Fitting a nanobody to a Brachypodium reverse transcriptase zinc-binding domain

The surface this nanobody covers is mostly helical, with exposed tryptophan, phenylalanine and leucine side chains set among charged and polar ones. Beside the helices lie loops, including an arginine-rich stretch at the start of the chain. The target is a reverse transcriptase zinc-binding domain-containing protein from the grass Brachypodium distachyon, and the sequence used here may be just one domain of it.

Target sequence: MFRRRQYTINSSWDCVLCPDGKEETLDHLFFDCLFSRHCWTSLGIAWDMNLPLFDRLRQVSTSWRGGLFWETFILAAWSLWQTRNAKIFENKAPALGHWKARLKTDLALLAFRSQKEEFKSKLAIILAAL

Starting nanobody: EVQLQASGGGFVQPGGSLRLSCAASGATLSTYRSGWFRQAPGKEREFVSAIDGGFRETHYYADSVKGRFTISRDNSKNTVYLQMNSLRAEDTATYYCAWGYLFSPPGEFDYWGQGTQVTVSS

Structure prediction before any mutation:
């Protein structure tokens, strides 16, 4: 399947989350961008960028304590995506506090929607550490 | 193949309201990012509003329309809407709806409608 780009809002292909002038790729945006690395560091995560994507994720997941790594990872990555979209669409500067606030909101929503008490208690621990 | 039909444009007085619709075929709305853009004669196409799906729905607005325009969607009708209130002469343009895959390259919209004319005049 082929998709053709019709229009981009951003006049540049550069990552909007950091000042480095590097092209936005999925690897850069989610893992290697200076801003993104600050966000991951606040969760105690440092990515080995020498590993392919899934090996990189597996390495951190096996050392992760307390459970819910995959849920936390996907919502943290989603918050990076939302931070990027807010910059592109509304010119809001990336900020760690805003990324963290979105992550906390989404984790709280996940906990609210869950029927499992074990799941909720694990999420409460994660939320308290943010 | 995704096909988009924008409608609801027309002539309106300053301060008036219009509601634009963008119906899609060939795709399910919930797996896409949708947006509205506009282009006045002699000007470049500019961003108006977007609605982003995923875990929690998020709305974006250009500064020039924030507070006056509201984007929404109805998944059962596979349709995205733009409610335009307090219209001004500078809102006069052809309005285009656009859909993009949620995780396509950043800032891209892959499918575009033909446009609907909005004219705000005394």
């Amino acid at each position: 399947m082929f998709r053709r780009r019709q229009y981009t809002i951003n006049s540049s292909w550069d990552c909007v989350l950091c000042p480095d002038g590097k092209e936005e790729t999925l690897d850069h945006l989610f893992f290697d961008c200076l801003f993104s690395r600050h966000c991951w560091t606040s969760l105690g995560i440092a990515w080995d960028m020498n590993l392919p994507l899934f090996d990189r994720l597996r390495q951190v997941s096996t050392s992760w304590r307390g459970g819910l790594f995959w849920e936390t990872f996907i919502l943290a990555a989603w918050s990076l995506w939302q931070t990027r979209n807010a910059k592109i669409f509304e010119n809001k500067a990336p900020a760690l506090g805003h990324w963290k606030a979105r992550l906390k909101t989404d984790l709280a929503l996940l906990a609210f929607r869950s029927q499992k008490e074990e799941f909720k208690s694990k999420l409460a621990i994660i939320l308290a550490a943010l | 193949e995704v096909q988009l039909q924008a409608s609801g444009g027309g002539f309106v007085q300053p301060g008036g309201s219009l509601r634009l619709s963008c119906a899609a075929s060939g795709a399910t709305l919930s797996t896409y990012r949708s947006g509205w853009f506009r282009q006045a004669p002699g000007k470049e196409r500019e961003f108006v509003s977007a609605i982003d799906g995923g875990f929690r729905e998020t709305h974006y607005y250009a500064d020039s329309v924030k507070g006056r325009f509201t984007i929404s969607r109805d998944n059962s009708k596979n349709t995205v809407y733009l409610q335009m209130n307090s219209l001004r002469a500078e809102d006069t343009a052809t309005y285009y709806c656009a859909w993009g895959y949620l995780f396509s390259p950043p800032g891209e919209f892959d499918y575009w409608g033909q446009g609907t004319q909005v004219t705000v005049s005394s």

Nothing here is measured in a lab: the structures are predicted, and each effect is judged by how a model scores the interface. Residues are numbered sequentially along each chain, not by an antibody scheme. Each design is made from, and compared with, the best one so far, called the template. Substitutions are always in the binder, whose three variable loops are CDR1, CDR2 and CDR3.

1. The first design makes the substitution F109→I in CDR3, where the phenylalanine rests against the target's F89. The result is a large predicted loss, and the starting nanobody remains the template. The model cannot place the variant with confidence, so there are no new contacts to read. Possibly a smaller, branched side chain cannot replace the ring, either against the target or in supporting the loop.

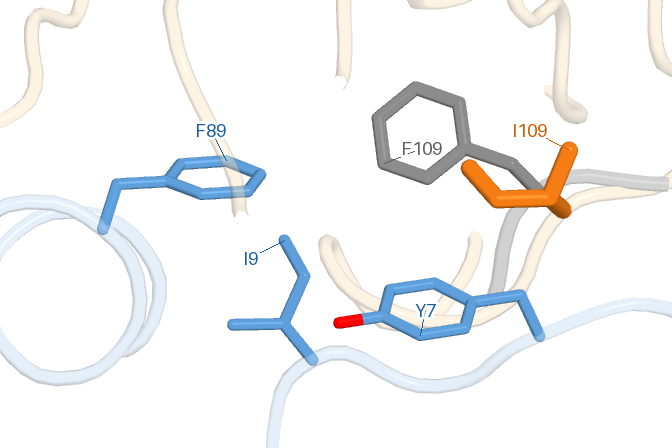
F109→I near target Y7, I9 and F89, with the variant laid onto the template's pose, the old side chain in gray, the new one in orange and target residues in blue. Throughout, dashed lines are the polar contacts of just the one model drawn; the text follows the consensus of the predictions, so the two can differ.

2. R33→I changes a CDR1 arginine that touches the target's F89 and sits close to the target's R84, another positive charge. Predicted affinity increases, and this design becomes the template. I33 keeps the F89 contact. Elsewhere, binder D52, F103 and E108 pick up target W78, F30 and W13 respectively, while binder F47 leaves target I9. The likely explanation is that isoleucine preserves the nonpolar packing while removing a repulsion between like charges.

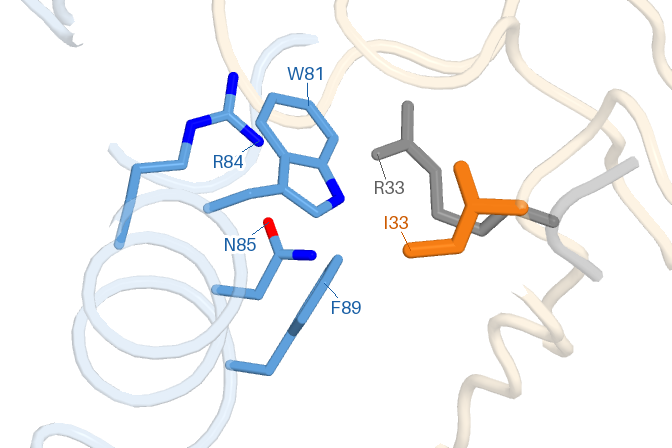
R33→I beside target W81, R84, N85 and F89.

3. Three substitutions come together: I33→L, F55→S and F103→M. In the template, I33 touches target F89, F55 in CDR2 lies across target L75, D106, L109 and L110, and F103 in CDR3 meets target F30, W78 and W81. The design underperforms in silico and is set aside. L33 still reaches F89, but S55 holds no lasting contact and M103 moves to target L26. Giving up aromatic packing is a plausible cost, though this design alone cannot apportion the blame.

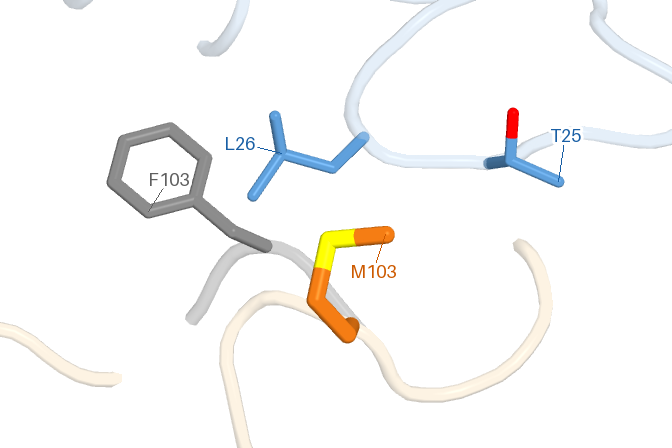
F103→M near target T25 and L26, with the old binder laid onto the new pose.

4. S104→Y puts a large ring at a CDR3 position where serine only grazes target E24, W81 and R84. The score is essentially unchanged, so the template keeps its serine. The tyrosine merely brushes W81, and binder W112 loses its contact with target Q6. Extra bulk seems to add little when it finds nothing to settle against.

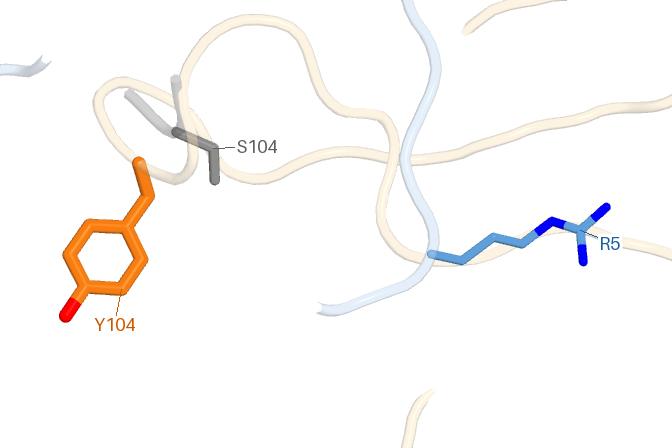
S104→Y shown with target R5.

5. This design combines D52→L, F55→Y and G107→S. D52 in CDR2 touches target W78 and hydrogen-bonds to target N85, F55 covers the target's leucine patch (L75, L109 and L110), and G107 in CDR3 skims target Y7 and I9. Predicted affinity stays about level, and none of the three is kept. L52 retains W78 without the hydrogen bond, and S107 lightly touches target R84. Y55 preserves the ring's packing and adds hydrogen bonds to the target backbone at D106 and L110. Tyrosine appears to fit here, although gains and losses among the substitutions may cancel.

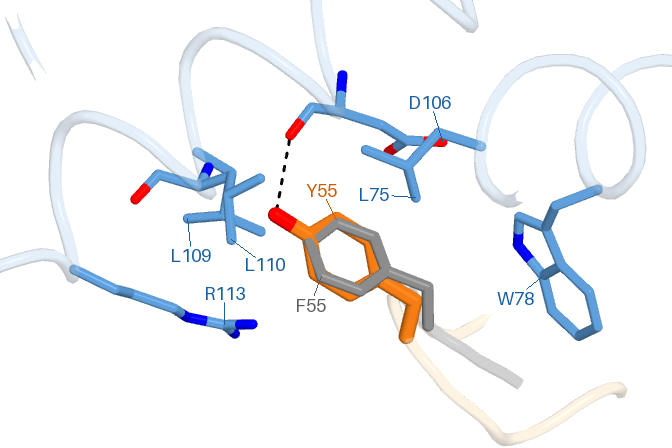
F55→Y among target L75, W78, D106, L109, L110 and R113.

6. Next come F55→I, H59→N and P106→E. F55 sits on the leucine patch, H59 in CDR2 has only a glancing contact with target E90, and P106 in CDR3 leans on target E24. The design is inferior by the score, and the template stands. I55 only grazes target L75 and W78, N59 stays marginal, and E106 makes faint contacts with target R4, R5, T8 and W13. Isoleucine may be too short to span the patch as a ring does, but losing the proline could also unsettle CDR3.

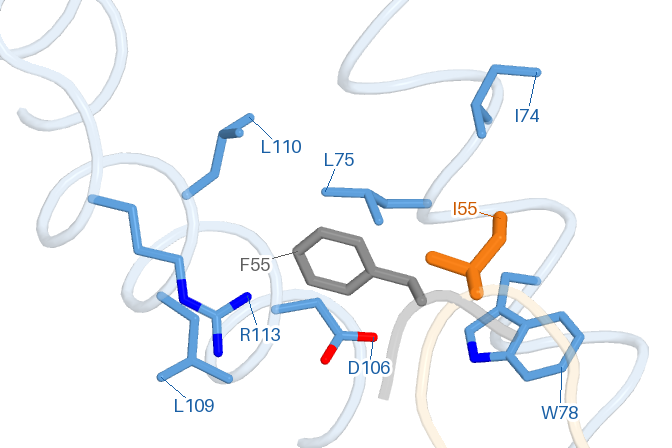
F55→I with target L75, W78, D106, L109, L110 and their neighbors.

7. F103→S, on its own, removes the ring that meets target F30, W78 and W81. There is no appreciable predicted change, and F103 stays in the template. S103 makes no persistent contact, but binder L102 gains target W81, binder F47 regains target I9, and binder G107 forms a backbone hydrogen bond with I9. These adjustments may compensate. Since this ring appears dispensable, suspicion for the loss in design 3 shifts toward the other substitutions, especially F55→S.

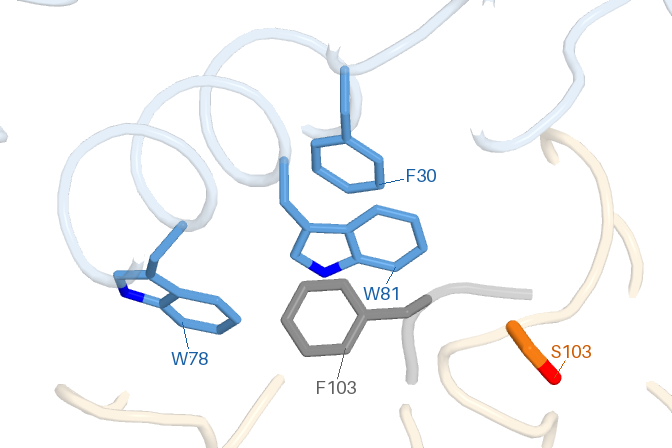
F103→S beside target F30, W78 and W81.

8. E108→L replaces a CDR3 glutamate that lies against target W13. The design outperforms the template in silico and takes its place. L108 nestles among target W81, R84, I88 and F89, while binder P105 gains target E24, L26 and L29. Binder F37 lets go of target I9. A nonpolar side chain can probably enter this largely hydrophobic site without the cost of burying a charge, and the loop seems to resettle around it.

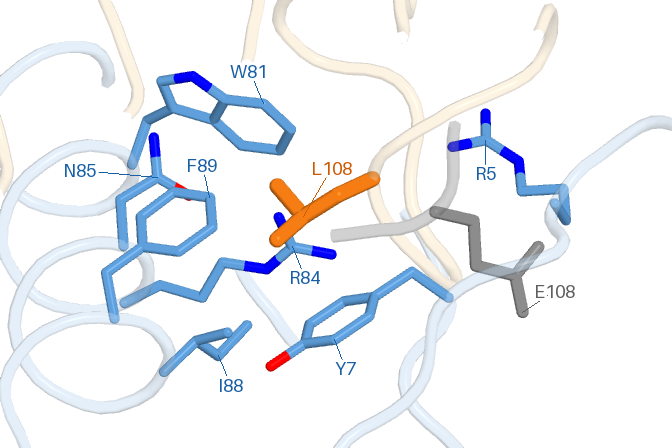
E108→L with target R5, Y7, W81, R84, N85, I88 and F89.

9. G54→T and R56→P in CDR2 are joined by L108→M. G54 barely reaches target W78. R56 touches target T105 and L109 and forms a salt bridge with target D106, and L108 occupies the site just described. Predicted affinity decreases sharply, and the substitutions are discarded. No reliable pose emerges, so contacts cannot explain the result. Proline cannot make the salt bridge, and adding it while replacing a nearby glycine could distort CDR2, but the methionine may contribute too.

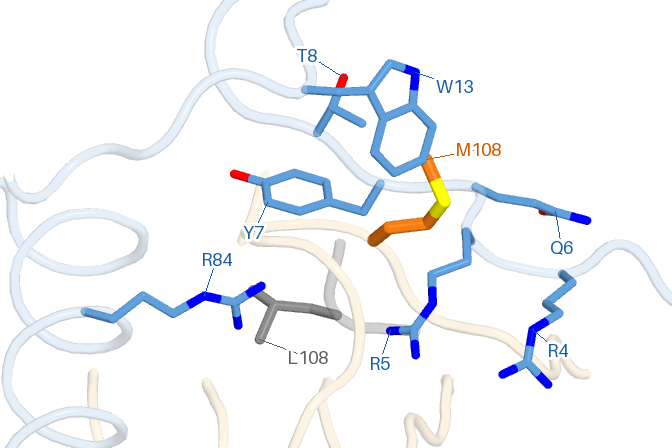
L108→M laid onto the template's pose, with target R4 through T8, W13 and R84.

10. Here the substitutions are I33→V, Y101→W and F109→Y. I33 contacts target F89, and Y101 in CDR3 brushes target R4 and W81. F109 now touches target Y7 and F89 and shares a backbone hydrogen bond with target Q6. By the score this design is far inferior, leaving the template as it is. V33 only skims W81 and F89, neither W101 nor Y109 keeps a steady contact, and binder L102 and F103 both lose target W78. Weaker packing around F89 is a plausible cause, in line with design 1, though no substitution is isolated.

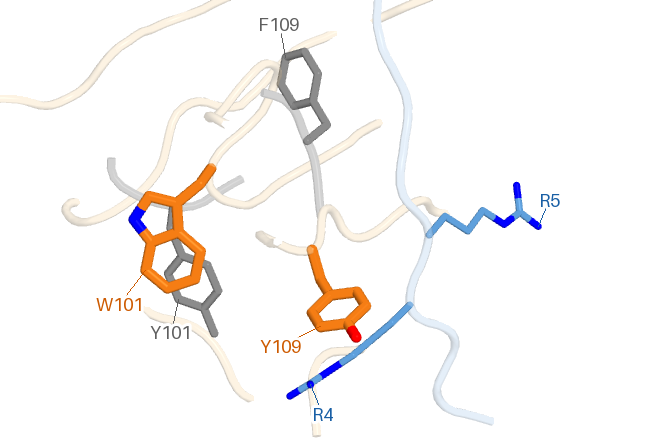
F109→Y and Y101→W near target R4 and R5, with the old binder laid onto the new pose.

11. D52→F, G54→I and D110→Y each add bulk. D52 rests on target W78, G54 grazes it, and D110 in CDR3 forms salt bridges with target R4 and R5. A large predicted loss follows, and nothing is carried forward. F52 still touches W78, I54 finds no stable partner, and Y110 trades the salt bridges for a backbone hydrogen bond with R5 and contact with target Q6. Binder A50, L102 and P105 lose target F89, W78 and E24 respectively. Crowding in CDR2, lost charge pairing or both could be responsible.

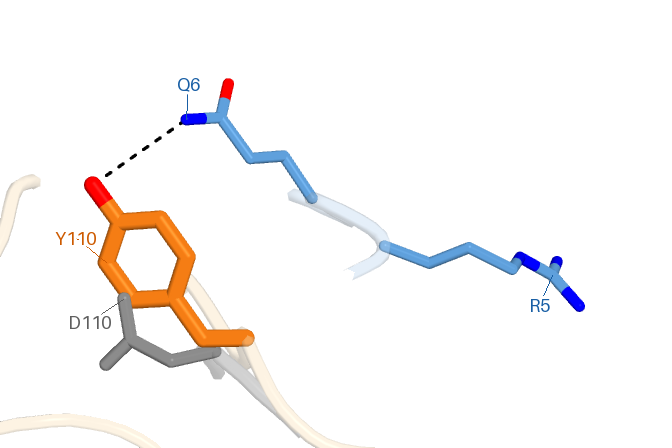
D110→Y beside target R5 and Q6, with the old binder laid onto the new pose.

12. P106→G, G107→P and L108→P rewrite a continuous stretch of CDR3. P106 touches target W13 and E24, and its backbone bonds to target R5. The G107 backbone bonds to target R5, E24 and R84, while L108 sits against target W81, R84, I88 and F89. The outcome is a predicted gain, making this the new template. G106 takes over the backbone hydrogen bonds to E24 and R84, P107 lies on target T8 and W13, and P108 bridges W13 and F89. Some contacts go, including those of binder P105 with target L29 and F30. Glycine may permit a favorable turn that the prolines then stiffen, but the credit belongs to the three together.

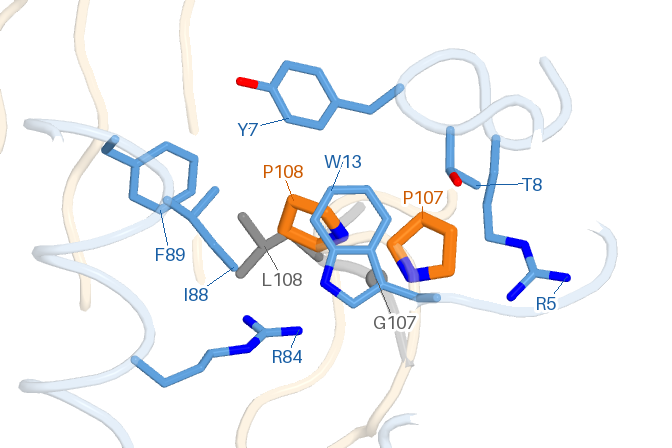
L108→P and G107→P with target R5, Y7, T8, W13, R84, I88 and F89.

13. This design carries F55→K, G106→I and P107→W. F55 covers the leucine patch along with target W78 and D106, G106 bonds to target E24 and R84, and P107 touches target T8 and W13. It underperforms badly in silico and is dropped. The model finds no trustworthy placement, so any reason is conjecture. Lysine would bring a charge to a mostly oily patch, and two bulky residues might not fit the CDR3 turn.

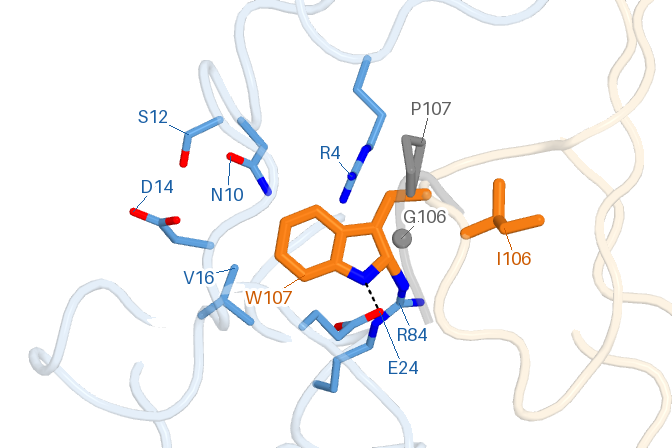
P107→W and G106→I with target R4, N10, S12, D14, V16, E24 and R84.

14. D110→Q removes a negative charge that, in the current template, only skirts target R3, R4 and R5. Predicted affinity holds roughly steady, and the aspartate is retained. Q110 has no consistent target contact. The salt bridges seen earlier are already absent from this template, which probably leaves little to lose.

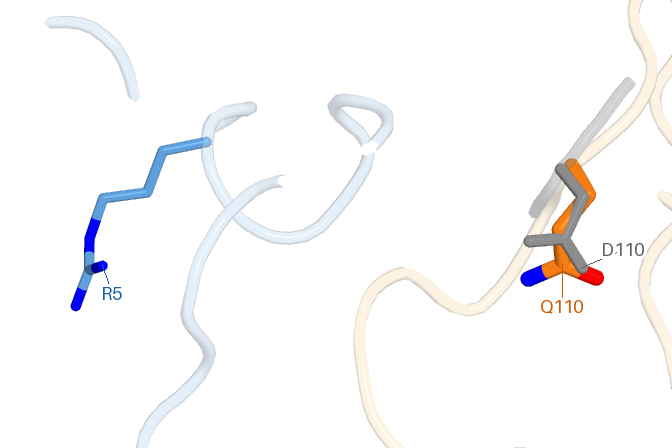
D110→Q shown with target R5.

15. I33→L now appears alone, at the CDR1 position that touches target F89. The design and the template score about the same, so isoleucine stays. L33 keeps the F89 contact, and binder W112 gains target Y7. Either side chain seems to serve, which further points to F55→S in design 3, although the template has changed since then.

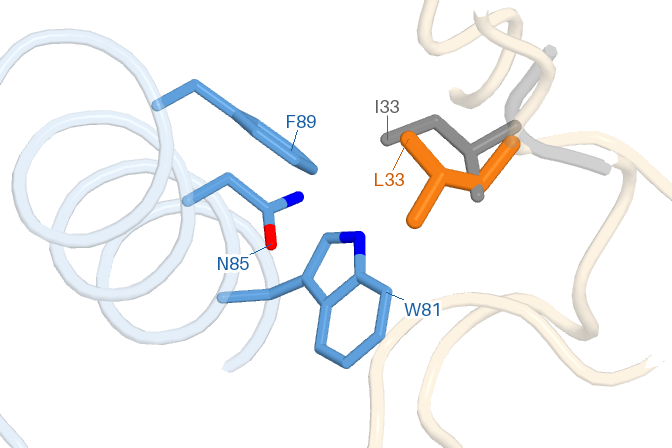
I33→L beside target W81, N85 and F89.

The best design overall is design 12, which differs from the start by R33→I, P106→G, G107→P and E108→P. It is far superior to the starting nanobody by the score, and its interface is predicted with confidence.

Final nanobody: EVQLQASGGGFVQPGGSLRLSCAASGATLSTYISGWFRQAPGKEREFVSAIDGGFRETHYYADSVKGRFTISRDNSKNTVYLQMNSLRAEDTATYYCAWGYLFSPGPPFDYWGQGTQVTVSS

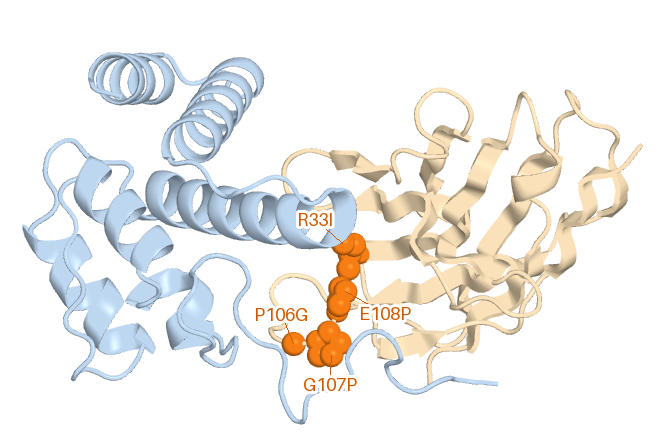
The whole final complex, with the target in pale blue, the binder in pale orange and the side chains that differ from the start as orange spheres.

The predictions favor a binder that surrounds the target's F89 with nonpolar and aromatic side chains, here I33, F47, A50, Y60, P108 and F109. At binder position 33, isoleucine or leucine is preferred to an arginine that faces target R84. At position 108, leucine is preferred to glutamate, and proline serves well as part of a glycine-proline-proline run at 106 to 108, which packs against target W13 and offers its backbone to target E24 and R84. Position 109 is best left as phenylalanine: isoleucine alone brings a large predicted loss, and tyrosine appears only in a design that fares poorly.

On the CDR2 side, the predictions favor an aromatic ring at binder position 55 over the target's leucine patch, though that evidence comes entirely from combined substitutions. Around it, binder R56 pairs with target D106, while binder D52, T58 and Y61 supply hydrogen bonds. Binder positions 103, 104 and 110 look more forgiving, each accepting a single substitution with little predicted effect. The clearest things to avoid are arginine at 33, glutamate at 108 and isoleucine at 109. More tentatively, the predictions also disfavor a nonaromatic residue at 55, proline at 56, and bulky replacements for the binder's G54, G106 and P107.